# Mutating an antibody Fv against CutA

The target is the periplasmic divalent cation tolerance protein CutA from Sphingomonadaceae: MSEKIALVYTLFGSTEEARRVAMILIEEKLIVCANHLAPVVSQYLWEGELVEDQEHPSLFKTSDSNVAATMARLKELHGYDTPAILSWLADRAEPAFDNWVKAQLQRT

The starting Fv, numbered sequentially along each chain: VH: EVQLVESGGGLVQPGGSLRLSCAASGFTLSKYEMNWVRQAPGKGLEWVSWITKVIDLTYYADSVKGRFTISRDNAKNSLSLQMNSLRDEDTAVYYCARFRHGPRGKFMDVWGQGTTVTVSS VL: DIQMTQSPSSVSASVGDRVTITCRASQGLYNNLAWYQQKPGKAPKFLIYAASTLASGVPSRFSGSGSGTDFTLTISSLQPEDFATYYCLQPGDNSFTFGGGTKVEIK

Predicted complex (target, then binder):
């Protein structure tokens, strides 16, 4: 079985929202841990106008098999109308960490 | 048509309690963040409380923390504000407002017409 | 909390005048600021978000500008229905702050 670790990335409107959502995902065994990163400036065009705002990025770690469920649950929990949620696979993981992740997500 | 209608205002003595309600129509309240904003007679707008959508995180202005509780009943499509230990400075018109929150802007786009709370000693 | 200083507190103007209202934030807001109009006895009406983007149905005589700490609402040619009090709003991570308001009165 080639169960790779997946990283799931999204941004929240506040640190407190990010922490609450991460705890729900951990309790539901959809992710093993979360990194709540420093605030960023987000820039984009909306209806021809430049929009800038501060956002609070989070990086979640889970297994490849949990990605779809994690992203679906994130969409449900997220405060934004249309949140950015994306994922990618880690090519490799340090073996002790890899084993720890799999043990934390162990199926019932 | 999107509407918010507040109710539950009235006259109350200092130290008393009052519960405000805000009925939403034309949209599903649980899909939006909601706020209470108040305006004392002859004064400007003052934010009071904010509730996030699904996870129901709540935030309060320092002036009302520990005394006011925001909540919602998604089955009734309504928002509530429980106000305890009321003070003279809580006298105001109370508005509920729908908040749009995302990378495409942050604003209160729909407001109710308000309900008046008078705290009289 | 971010403090918002709105000026002037009132302005007397005639129909057709250009009116300028400013808000200054105690900290940088990028362009994350909204403007509201309120007539006596009425709820606030949403005018502008993201400093410069007009809400649906707002007449083009209204415009907003600014970023960082200094923001301006301009009414290019004042109409009778524009006599009202105007508020800026700063949405924060966990709170909101309104400016003190600017009352636009008939001269």
């Amino acid at each position: 079985m080639s169960e790779k670790i997946a990283l799931v990335y999204t941004l929240f409107g506040s640190t407190e929202e990010a922490r609450r959502v991460a705890m729900i995902l951990i309790e539901e065994k959809l992710i093993v841990c979360a990194n709540h990163l420093a605030p960023v400036v987000s820039q984009y065009l909306w209806e021809g106008e430049l929009v800038e705002d501060q956002e609070h990025p989070s990086l979640f770690k889970t297994s490849d098999s949990n990605v779809a469920a994690t992203m679906a649950r994130l969409k449900e929990l997220h405060g934004y109308d249309t949140p950015a949620i994306l994922s990618w696979l880690a090519d490799r993981a340090e073996p002790a960490f890899d084993n720890w992740v799999k043990a934390q997500l162990q199926r019932t | 048509e999107v509407q918010l209608v507040e109710s539950g205002g009235g006259l109350v003595q200092p130290g008393g309690s009052l519960r405000l309600s805000c009925a939403a129509s034309g949209f599903t309240l649980s899909k939006y963040e909601m706020n209470w904003v108040r305006q004392a007679p002859g004064k400007g707008l003052e934010w009071v409380s904010w509730i996030t959508k699904v996870i129901d995180l709540t935030y309060y202005a320092d002036s009302v923390k520990g005394r006011f509780t925001i909540s919602r009943d998604n089955a009734k499509n309504s928002l509530s504000l429980q106000m305890n230990s009321l003070r003279d400075e809580d006298t105001a018109v109370y508005y509920c407002a729908r908040f749009r929150h995302g990378p495409r802007g942050k604003f209160m786009d729909v407001w109710g017409q308000g309900t008046t709370v008078t705290v009289s000693s | 909390d971010i403090q918002m200083t709105q000026s002037p507190s009132s302005v007397s103007a005639s129909v057709g005048d250009r009116v300028t209202i400013t808000c200054r934030a105690s900290q940088g807001l990028y362009n994350n600021l909204a403007w509201y109009q309120q007539k006596p006895g009425k709820a606030p009406k949403f005018l502008i978000y993201a400093a410069s983007t007009l809400a649906s149905g707002v007449p083009s005589r209204f415009s907003g500008s600014g970023s960082g700490t200094d923001f301006t609402l301009t009414i290019s040619s004042l109409q009778p229905e524009d006599f009202a009090t105007y508020y800026c709003l700063q949405p924060g991570d966990n709170s909101f702050t309104f400016g003190g308001g600017t009352k636009v009165e008939i001269k």

Every structure and every effect on binding described here comes from computation, not experiment.

## 1. VH position 52

Q: Would VH Thr52 to His hurt how this binder sticks to the target?

A: No, it is predicted to help, and the variant becomes the running best. In CDR-H2, threonine makes no lasting contact. Histidine hydrogen-bonds to target Glu17 and the Leu77 backbone, and rests against Glu17 and Gly79. Its longer, polar side chain probably spans a gap that threonine cannot.

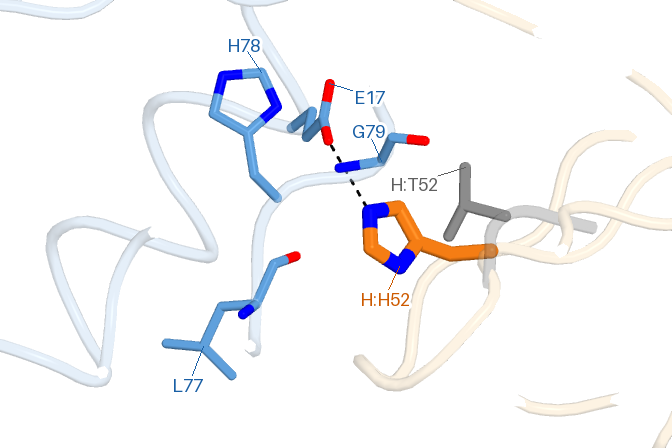
VH Thr52 to His, with the old side chain gray, the new one orange, and target Glu17, Leu77 and Gly79 blue. Only one of the repeated predictions is pictured each time, with dashes for its possible hydrogen bonds; the text follows the consensus of the predictions, so the two can differ.

## 2. VH position 104

Q: Would the VH Arg104 to Ser variant be preferred over the running best?

A: No, predicted binding is about the same, so arginine stays. Both residues lie against target Trp46, suggesting that this CDR-H3 contact needs neither length nor positive charge.

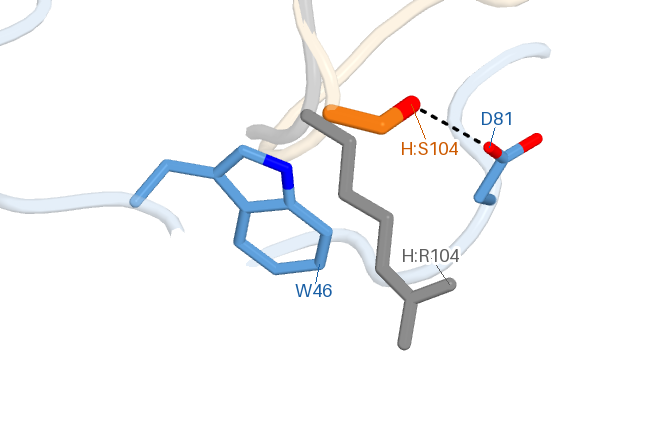
VH Arg104 to Ser beside target Trp46 and Asp81.

## 3. VH positions 57, 101, 103 and 104

Q: Tell me plainly whether combining VH Leu57 to Tyr, His101 to Gln, Pro103 to Ser and Arg104 to Val helps or harms binding.

A: It harms predicted binding and is dropped. Each new residue keeps its predecessor's partners, so the local contacts explain little. Elsewhere, hydrogen bonds from VH Tyr59 to target Ser14 and from VL Ser52 to target Glu49 disappear, which may contribute.

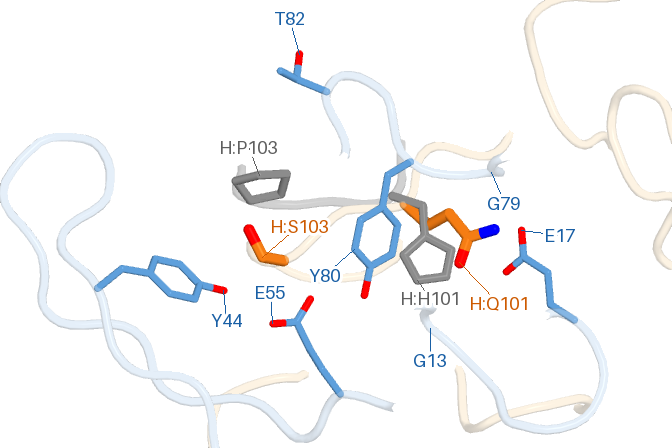
VH His101 to Gln and Pro103 to Ser near target Tyr44, Gly79 and Tyr80.

## 4. CDR-H3 and CDR-L2

Q: If the running best acquires VH Pro103 to Val, VH Arg104 to Ser and VL Thr53 to Ile, which way would binding move?

A: Upward, the prediction says, and all three carry forward. VH Val103 keeps the backbone hydrogen bond to target Tyr44 but shifts its packing from Tyr44 to Trp46 and Thr82, while VH Ser104 stays against target Trp46. VL Ile53 settles onto target Trp46, Glu47 and Glu49, which threonine only grazes. More nonpolar surface around the tryptophan is a plausible reason for the gain.

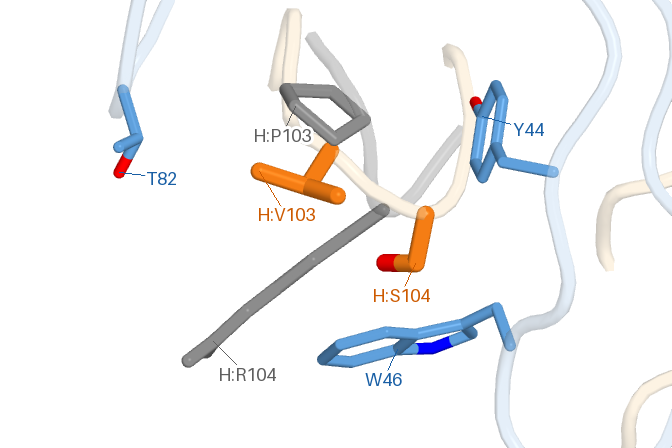
VH Pro103 to Val and Arg104 to Ser with target Tyr44, Trp46 and Thr82.

## 5. VH positions 54 and 104, VL position 30

Q: Does combining VH Val54 to Tyr, VH Ser104 to Trp and VL Tyr30 to Asn help or hurt?

A: It is expected to hurt, so the running best stands. VH Tyr54 adds a hydrogen bond to target Arg73, and VH Trp104 reaches target Asp81 and Thr82. But VL Tyr30 covers target Val41, Glu52, Asp53 and Gln54, while asparagine only brushes the last three. Losing that broad ring may outweigh both additions.

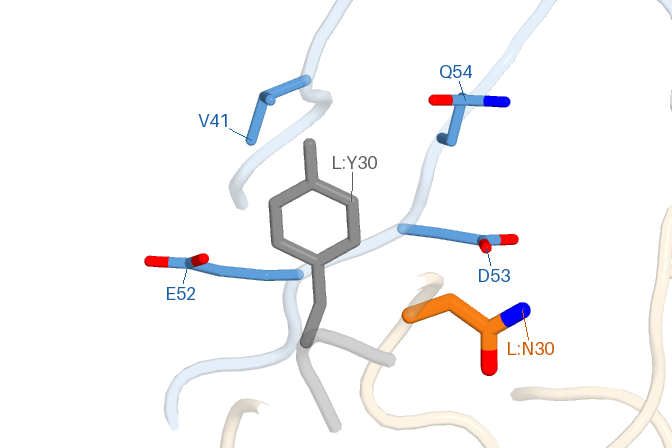
VL Tyr30 to Asn beside target Val41, Glu52, Asp53 and Gln54.

## 6. VH positions 52, 103 and 104

Q: What do VH His52 to Asn, Val103 to Phe and Ser104 to Met do to affinity?

A: They lower predicted affinity and are discarded. Phenylalanine adds packing against target Tyr44, and methionine against target Asp81. However, VH Asn52 loses the hydrogen bond to target Glu17, probably because it is too short, and the extra bulk in CDR-H3 apparently does not compensate.

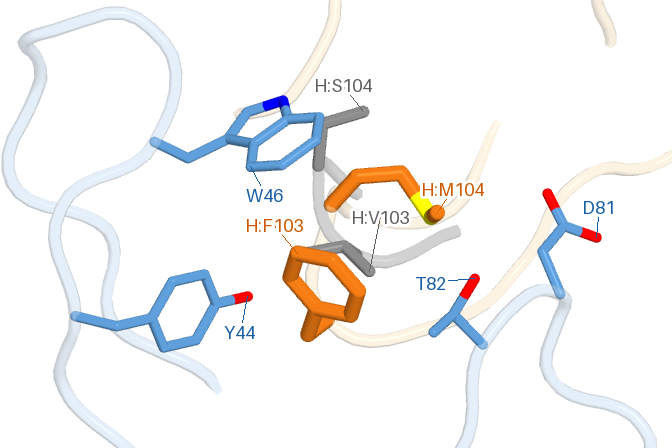
VH Val103 to Phe and Ser104 to Met with target Tyr44, Trp46 and Asp81.

## 7. VH positions 55, 100, 101 and 103

Q: Would VH Ile55 to Ala, Arg100 to Ile, His101 to Phe and Val103 to Thr hurt the binder's grip?

A: Yes, they are predicted to hurt, and none is kept. Target Asp81 loses both its salt bridge with VH Arg100 and its backbone hydrogen bond with VH His101. VH Ala55 also gives up isoleucine's packing against target Ile24 and Leu77. Phenylalanine touches more of the target and threonine retains the backbone bond to target Tyr44, but these seem poor returns for the lost anchors.

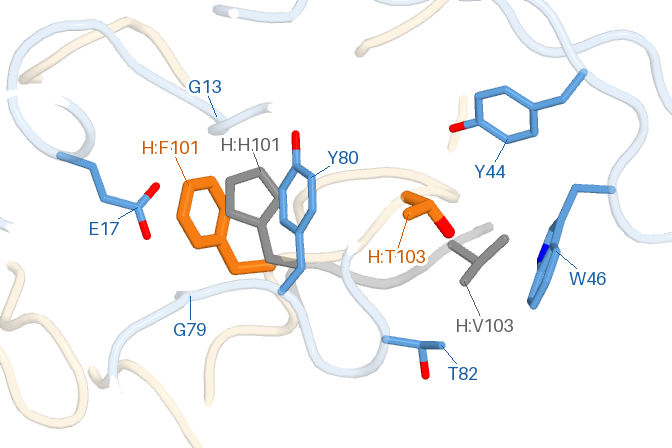
VH His101 to Phe and Val103 to Thr among target Glu17, Tyr44 and Tyr80.

## 8. VH positions 101 to 103, VL position 31

Q: Would a variant with VH His101 to Val, Gly102 to Pro and Val103 to Tyr, plus VL Asn31 to Thr, be preferred?

A: Yes, it is modelled to bind better and becomes the running best. VH Val101 preserves histidine's contacts with target Tyr80 and Asp81. Where glycine hardly engages, VH Pro102 meets target Trp46 and forms a backbone hydrogen bond with Thr82. VH Tyr103 spreads across target Tyr44, Trp46 and Ala84, and the backbone bond to Tyr44 passes to VH Ser104.

VL Thr31 adds a backbone-to-backbone bond with target Glu52. Proline may hold CDR-H3 in a better-fitting shape, though the four mutations share the credit.

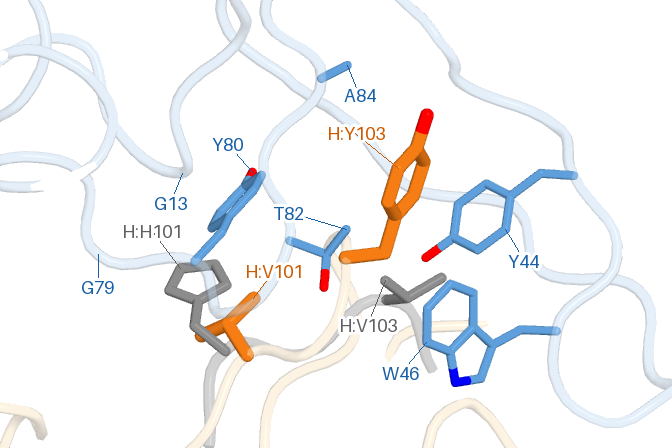
VH Val103 to Tyr and His101 to Val with target Tyr44, Trp46, Tyr80 and Ala84.

## 9. VH position 103, VL positions 52 and 93

Q: Plainly, do VH Tyr103 to Val, VL Ser52 to Ala and VL Asp93 to Ser help or harm?

A: They harm computed binding, so the running best stays. Valine still touches target Tyr44 and Trp46 but misses Ala84. VL Ala52 cannot make serine's hydrogen bond to target Glu49, and VL Ser93 trades a bond to target His56 for contact with Ser14. Any of these trims could be responsible.

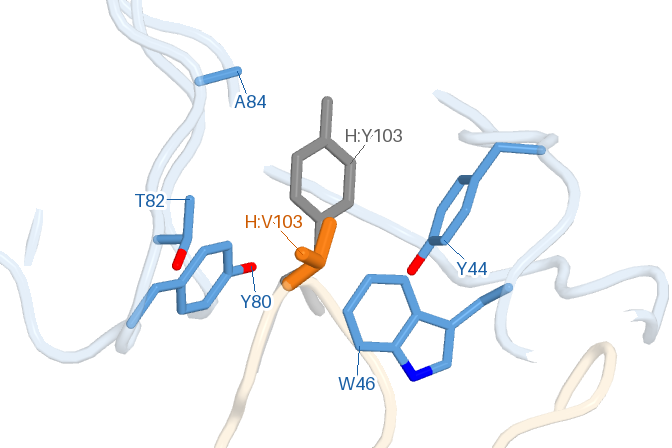
VH Tyr103 to Val near target Tyr44, Trp46 and Ala84.

## 10. VH positions 59 and 100, VL position 32

Q: Suppose the running best acquires VH Tyr59 to Ala, VH Arg100 to Thr and VL Asn32 to Gly. Where would binding move?

A: Downward, by prediction, and the set is dropped. Alanine loses tyrosine's hydrogen bond to target Ser14 and its contact with Glu16. Threonine cannot form the salt bridge to target Asp81, and glycine gives up the packing against target Asp53. All three likely lack the reach for these polar partners.

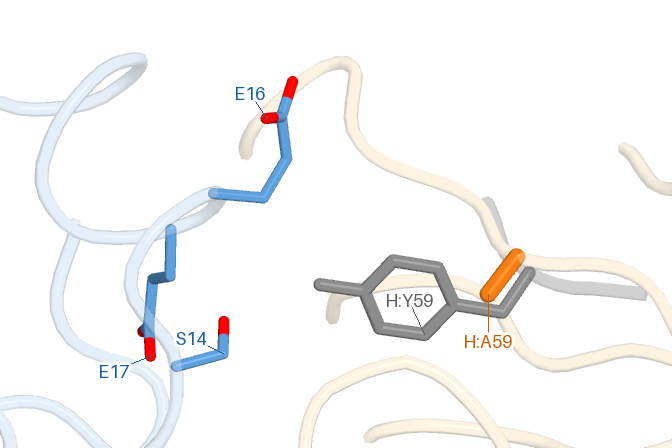
VH Tyr59 to Ala beside target Ser14, Glu16 and Glu17.

## 11. VH positions 33 and 103, VL positions 52 and 93

Q: Does VH Glu33 to Tyr, together with VH Tyr103 to Val, VL Ser52 to Ala and VL Asp93 to Ser, help or hurt?

A: It hurts predicted binding and is set aside. In CDR-H1, VH Tyr33 keeps the contact with target Gly79 and adds a hydrogen bond to Glu17. Removing a negative charge near a glutamate is chemically reasonable, but it does not appear to offset the losses at target Ala84, Glu49 and His56, which repeat variant 9.

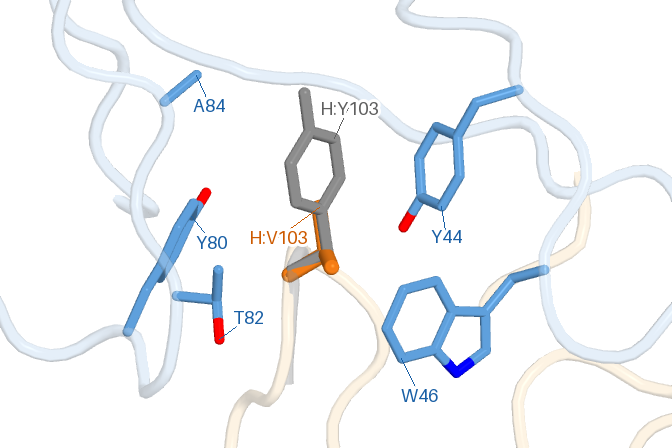
VH Tyr103 to Val with target Tyr44, Trp46, Thr82 and Ala84.

## 12. VH position 105, VL positions 32 and 52

Q: What do VH Gly105 to Pro, VL Asn32 to Arg and VL Ser52 to Ala do to affinity?

A: They raise predicted affinity and join the running best. In CDR-L1, VL Arg32 adds a salt bridge to the existing contact with target Asp53, a likely contributor. VH Pro105 skims the target much as glycine does, but may stiffen its loop, and neighboring VH Lys106 gains a hydrogen bond to the target Gly13 backbone. VL Ala52 again loses the bond to target Glu49, so that bond seems dispensable here.

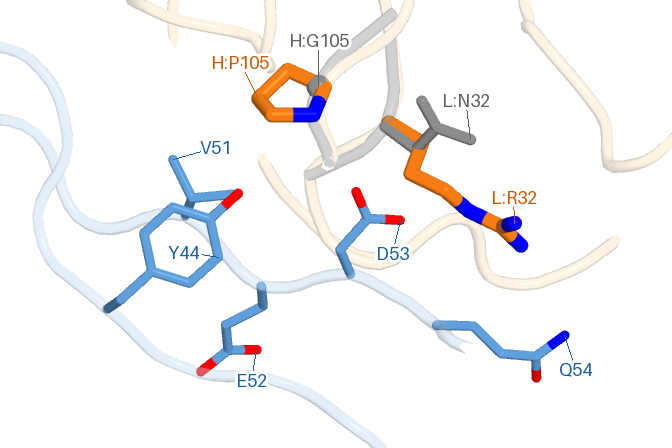
VL Asn32 to Arg and VH Gly105 to Pro near target Tyr44, Val51 and Asp53.

## 13. VH positions 52, 59 and 100

Q: Would VH His52 to Val, Tyr59 to Asn and Arg100 to Tyr hurt binding?

A: Yes, the predicted loss is large, and none is kept. Valine and asparagine lose the hydrogen bonds to target Glu17 and Ser14, respectively. VH Tyr100 hydrogen-bonds to target Asp81 but offers no opposite charge. Disrupting three polar anchors at once may explain the size of the drop.

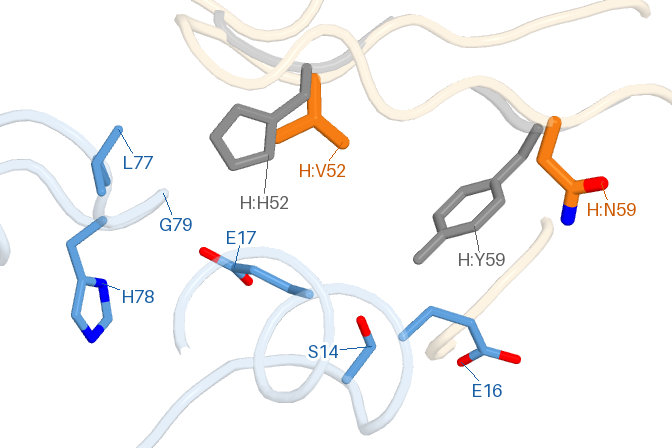
VH His52 to Val and Tyr59 to Asn with target Ser14, Glu16 and Glu17.

## 14. VH positions 33, 52 and 101, VL position 32

Q: Would a variant with VH Glu33 to Thr, His52 to Gln and Val101 to Tyr, plus VL Arg32 to His, be preferred?

A: No, the running best is predicted to bind far better and stays. Glutamine keeps the bond to target Glu17, tyrosine keeps the backbone bond to target Asp81, and VH Glu33 has little contact to lose. VL His32 replaces the salt bridge to target Asp53 with a hydrogen bond, while bonds to target Arg20 and Gly13 vanish elsewhere. These losses may matter, but the contacts only partly explain so large a fall.

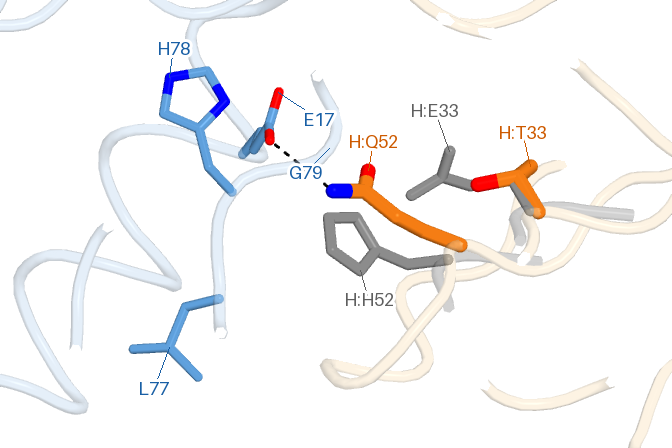
VH His52 to Gln and Glu33 to Thr near target Glu17 and Gly79.

## 15. VL position 93

Q: Tell me plainly whether VL Asp93 to Glu helps or harms binding.

A: Neither, really, according to the prediction, so aspartate stays in CDR-L3. Glutamate keeps the contacts with target Ser14 and His56 and adds a hydrogen bond to Gln54. Shifts in other hydrogen bonds may cancel that addition, and either acid seems to suit the site.

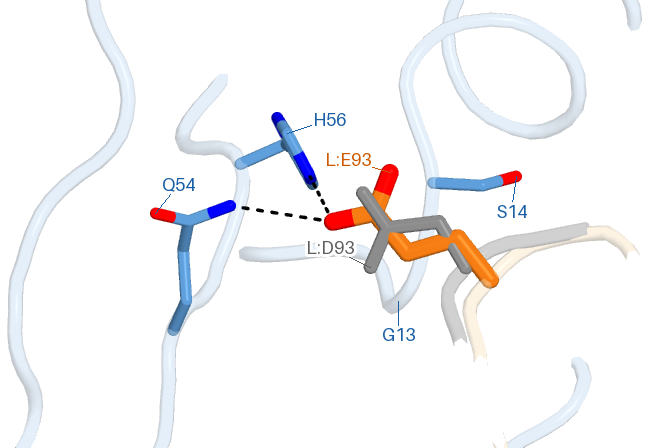
VL Asp93 to Glu beside target Ser14, Gln54 and His56.

## 16. VH positions 33, 103 and 104

Q: If the running best acquires VH Glu33 to Tyr, Tyr103 to Pro and Ser104 to Pro, which way would binding move?

A: Downward is the expectation, so the set is discarded. VH Tyr33 again bonds to target Glu17, and both prolines touch target Trp46. However, VH Tyr103's packing against target Tyr44 and Ala84 is gone, as are VH Ser104's hydrogen bonds to target Tyr44 and Asp53. Proline has neither a backbone NH nor a hydroxyl, so it probably cannot sustain this network.

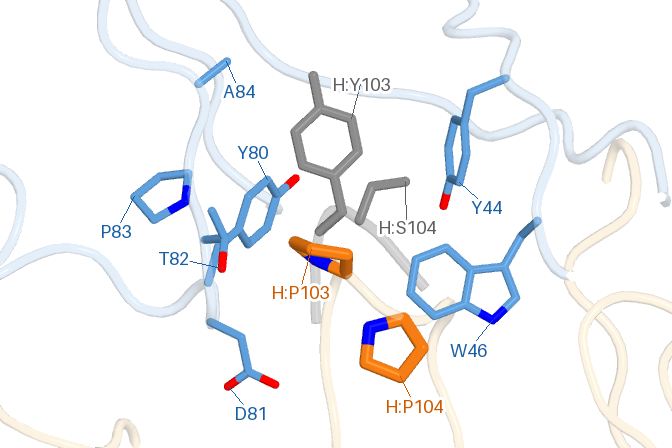
VH Tyr103 to Pro and Ser104 to Pro with target Tyr44, Trp46 and Ala84.

## 17. VH position 52

Q: Does VH His52 to Asn on its own help or hurt?

A: It is predicted to hurt, so histidine stays. Asparagine scarcely reaches target Glu17 and loses that hydrogen bond. Bonds from VH Asp56 to target Arg20 and VH Tyr59 to target Ser14 also go, suggesting that histidine helps seat the whole CDR-H2 loop.

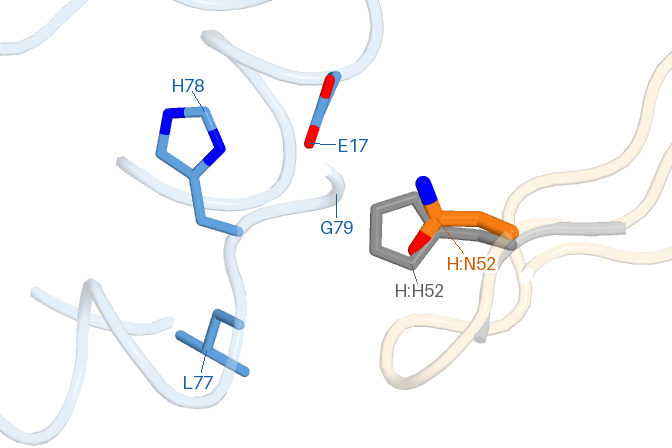
VH His52 to Asn near target Glu17, Leu77 and Gly79.

## What CutA wants from a binder

The overall best is variant 12, which also carries the mutations accumulated through variants 1, 4 and 8. It is predicted to bind far better than the start, with a confidently modelled interface.

Its sequence: VH: EVQLVESGGGLVQPGGSLRLSCAASGFTLSKYEMNWVRQAPGKGLEWVSWIHKVIDLTYYADSVKGRFTISRDNAKNSLSLQMNSLRDEDTAVYYCARFRVPYSPKFMDVWGQGTTVTVSS VL: DIQMTQSPSSVSASVGDRVTITCRASQGLYTRLAWYQQKPGKAPKFLIYAAAILASGVPSRFSGSGSGTDFTLTISSLQPEDFATYYCLQPGDNSFTFGGGTKVEIK

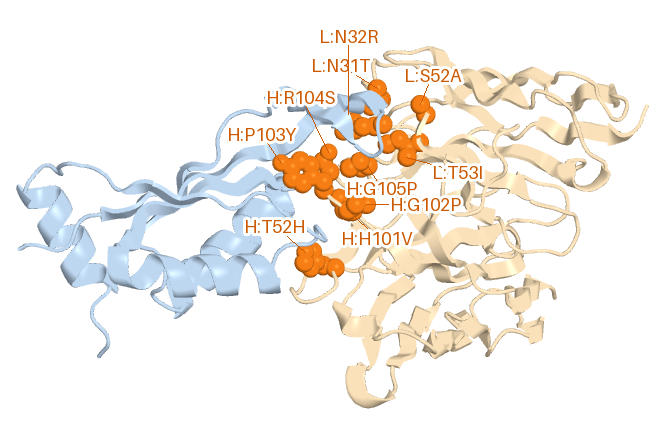
The final complex, with the target pale blue, the binder pale orange and side chains that differ from the start as orange spheres.

The predictions favor side chains that reach the target's acids: VH His52 for Glu17, VH Arg100 for Asp81 and VL Arg32 for Asp53. Only the histidine is supported by single mutations; the arginines' roles are inferred from combinations.

Around target Tyr44 and Trp46, they favor rings and nonpolar packing from VH Pro102, VH Tyr103 and VL Ile53, with a small hydrogen-bonding residue, VH Ser104, alongside. Combined mutations also suggest keeping hydrophobic VH Ile55, aromatic VH Tyr59 and VL Tyr30, and an acid at VL position 93 facing target His56.

The predictions disfavor shortening these anchors, removing the arginines' charge, or placing prolines at both VH positions 103 and 104. Extra bulk elsewhere does not rescue variants that give up an anchor.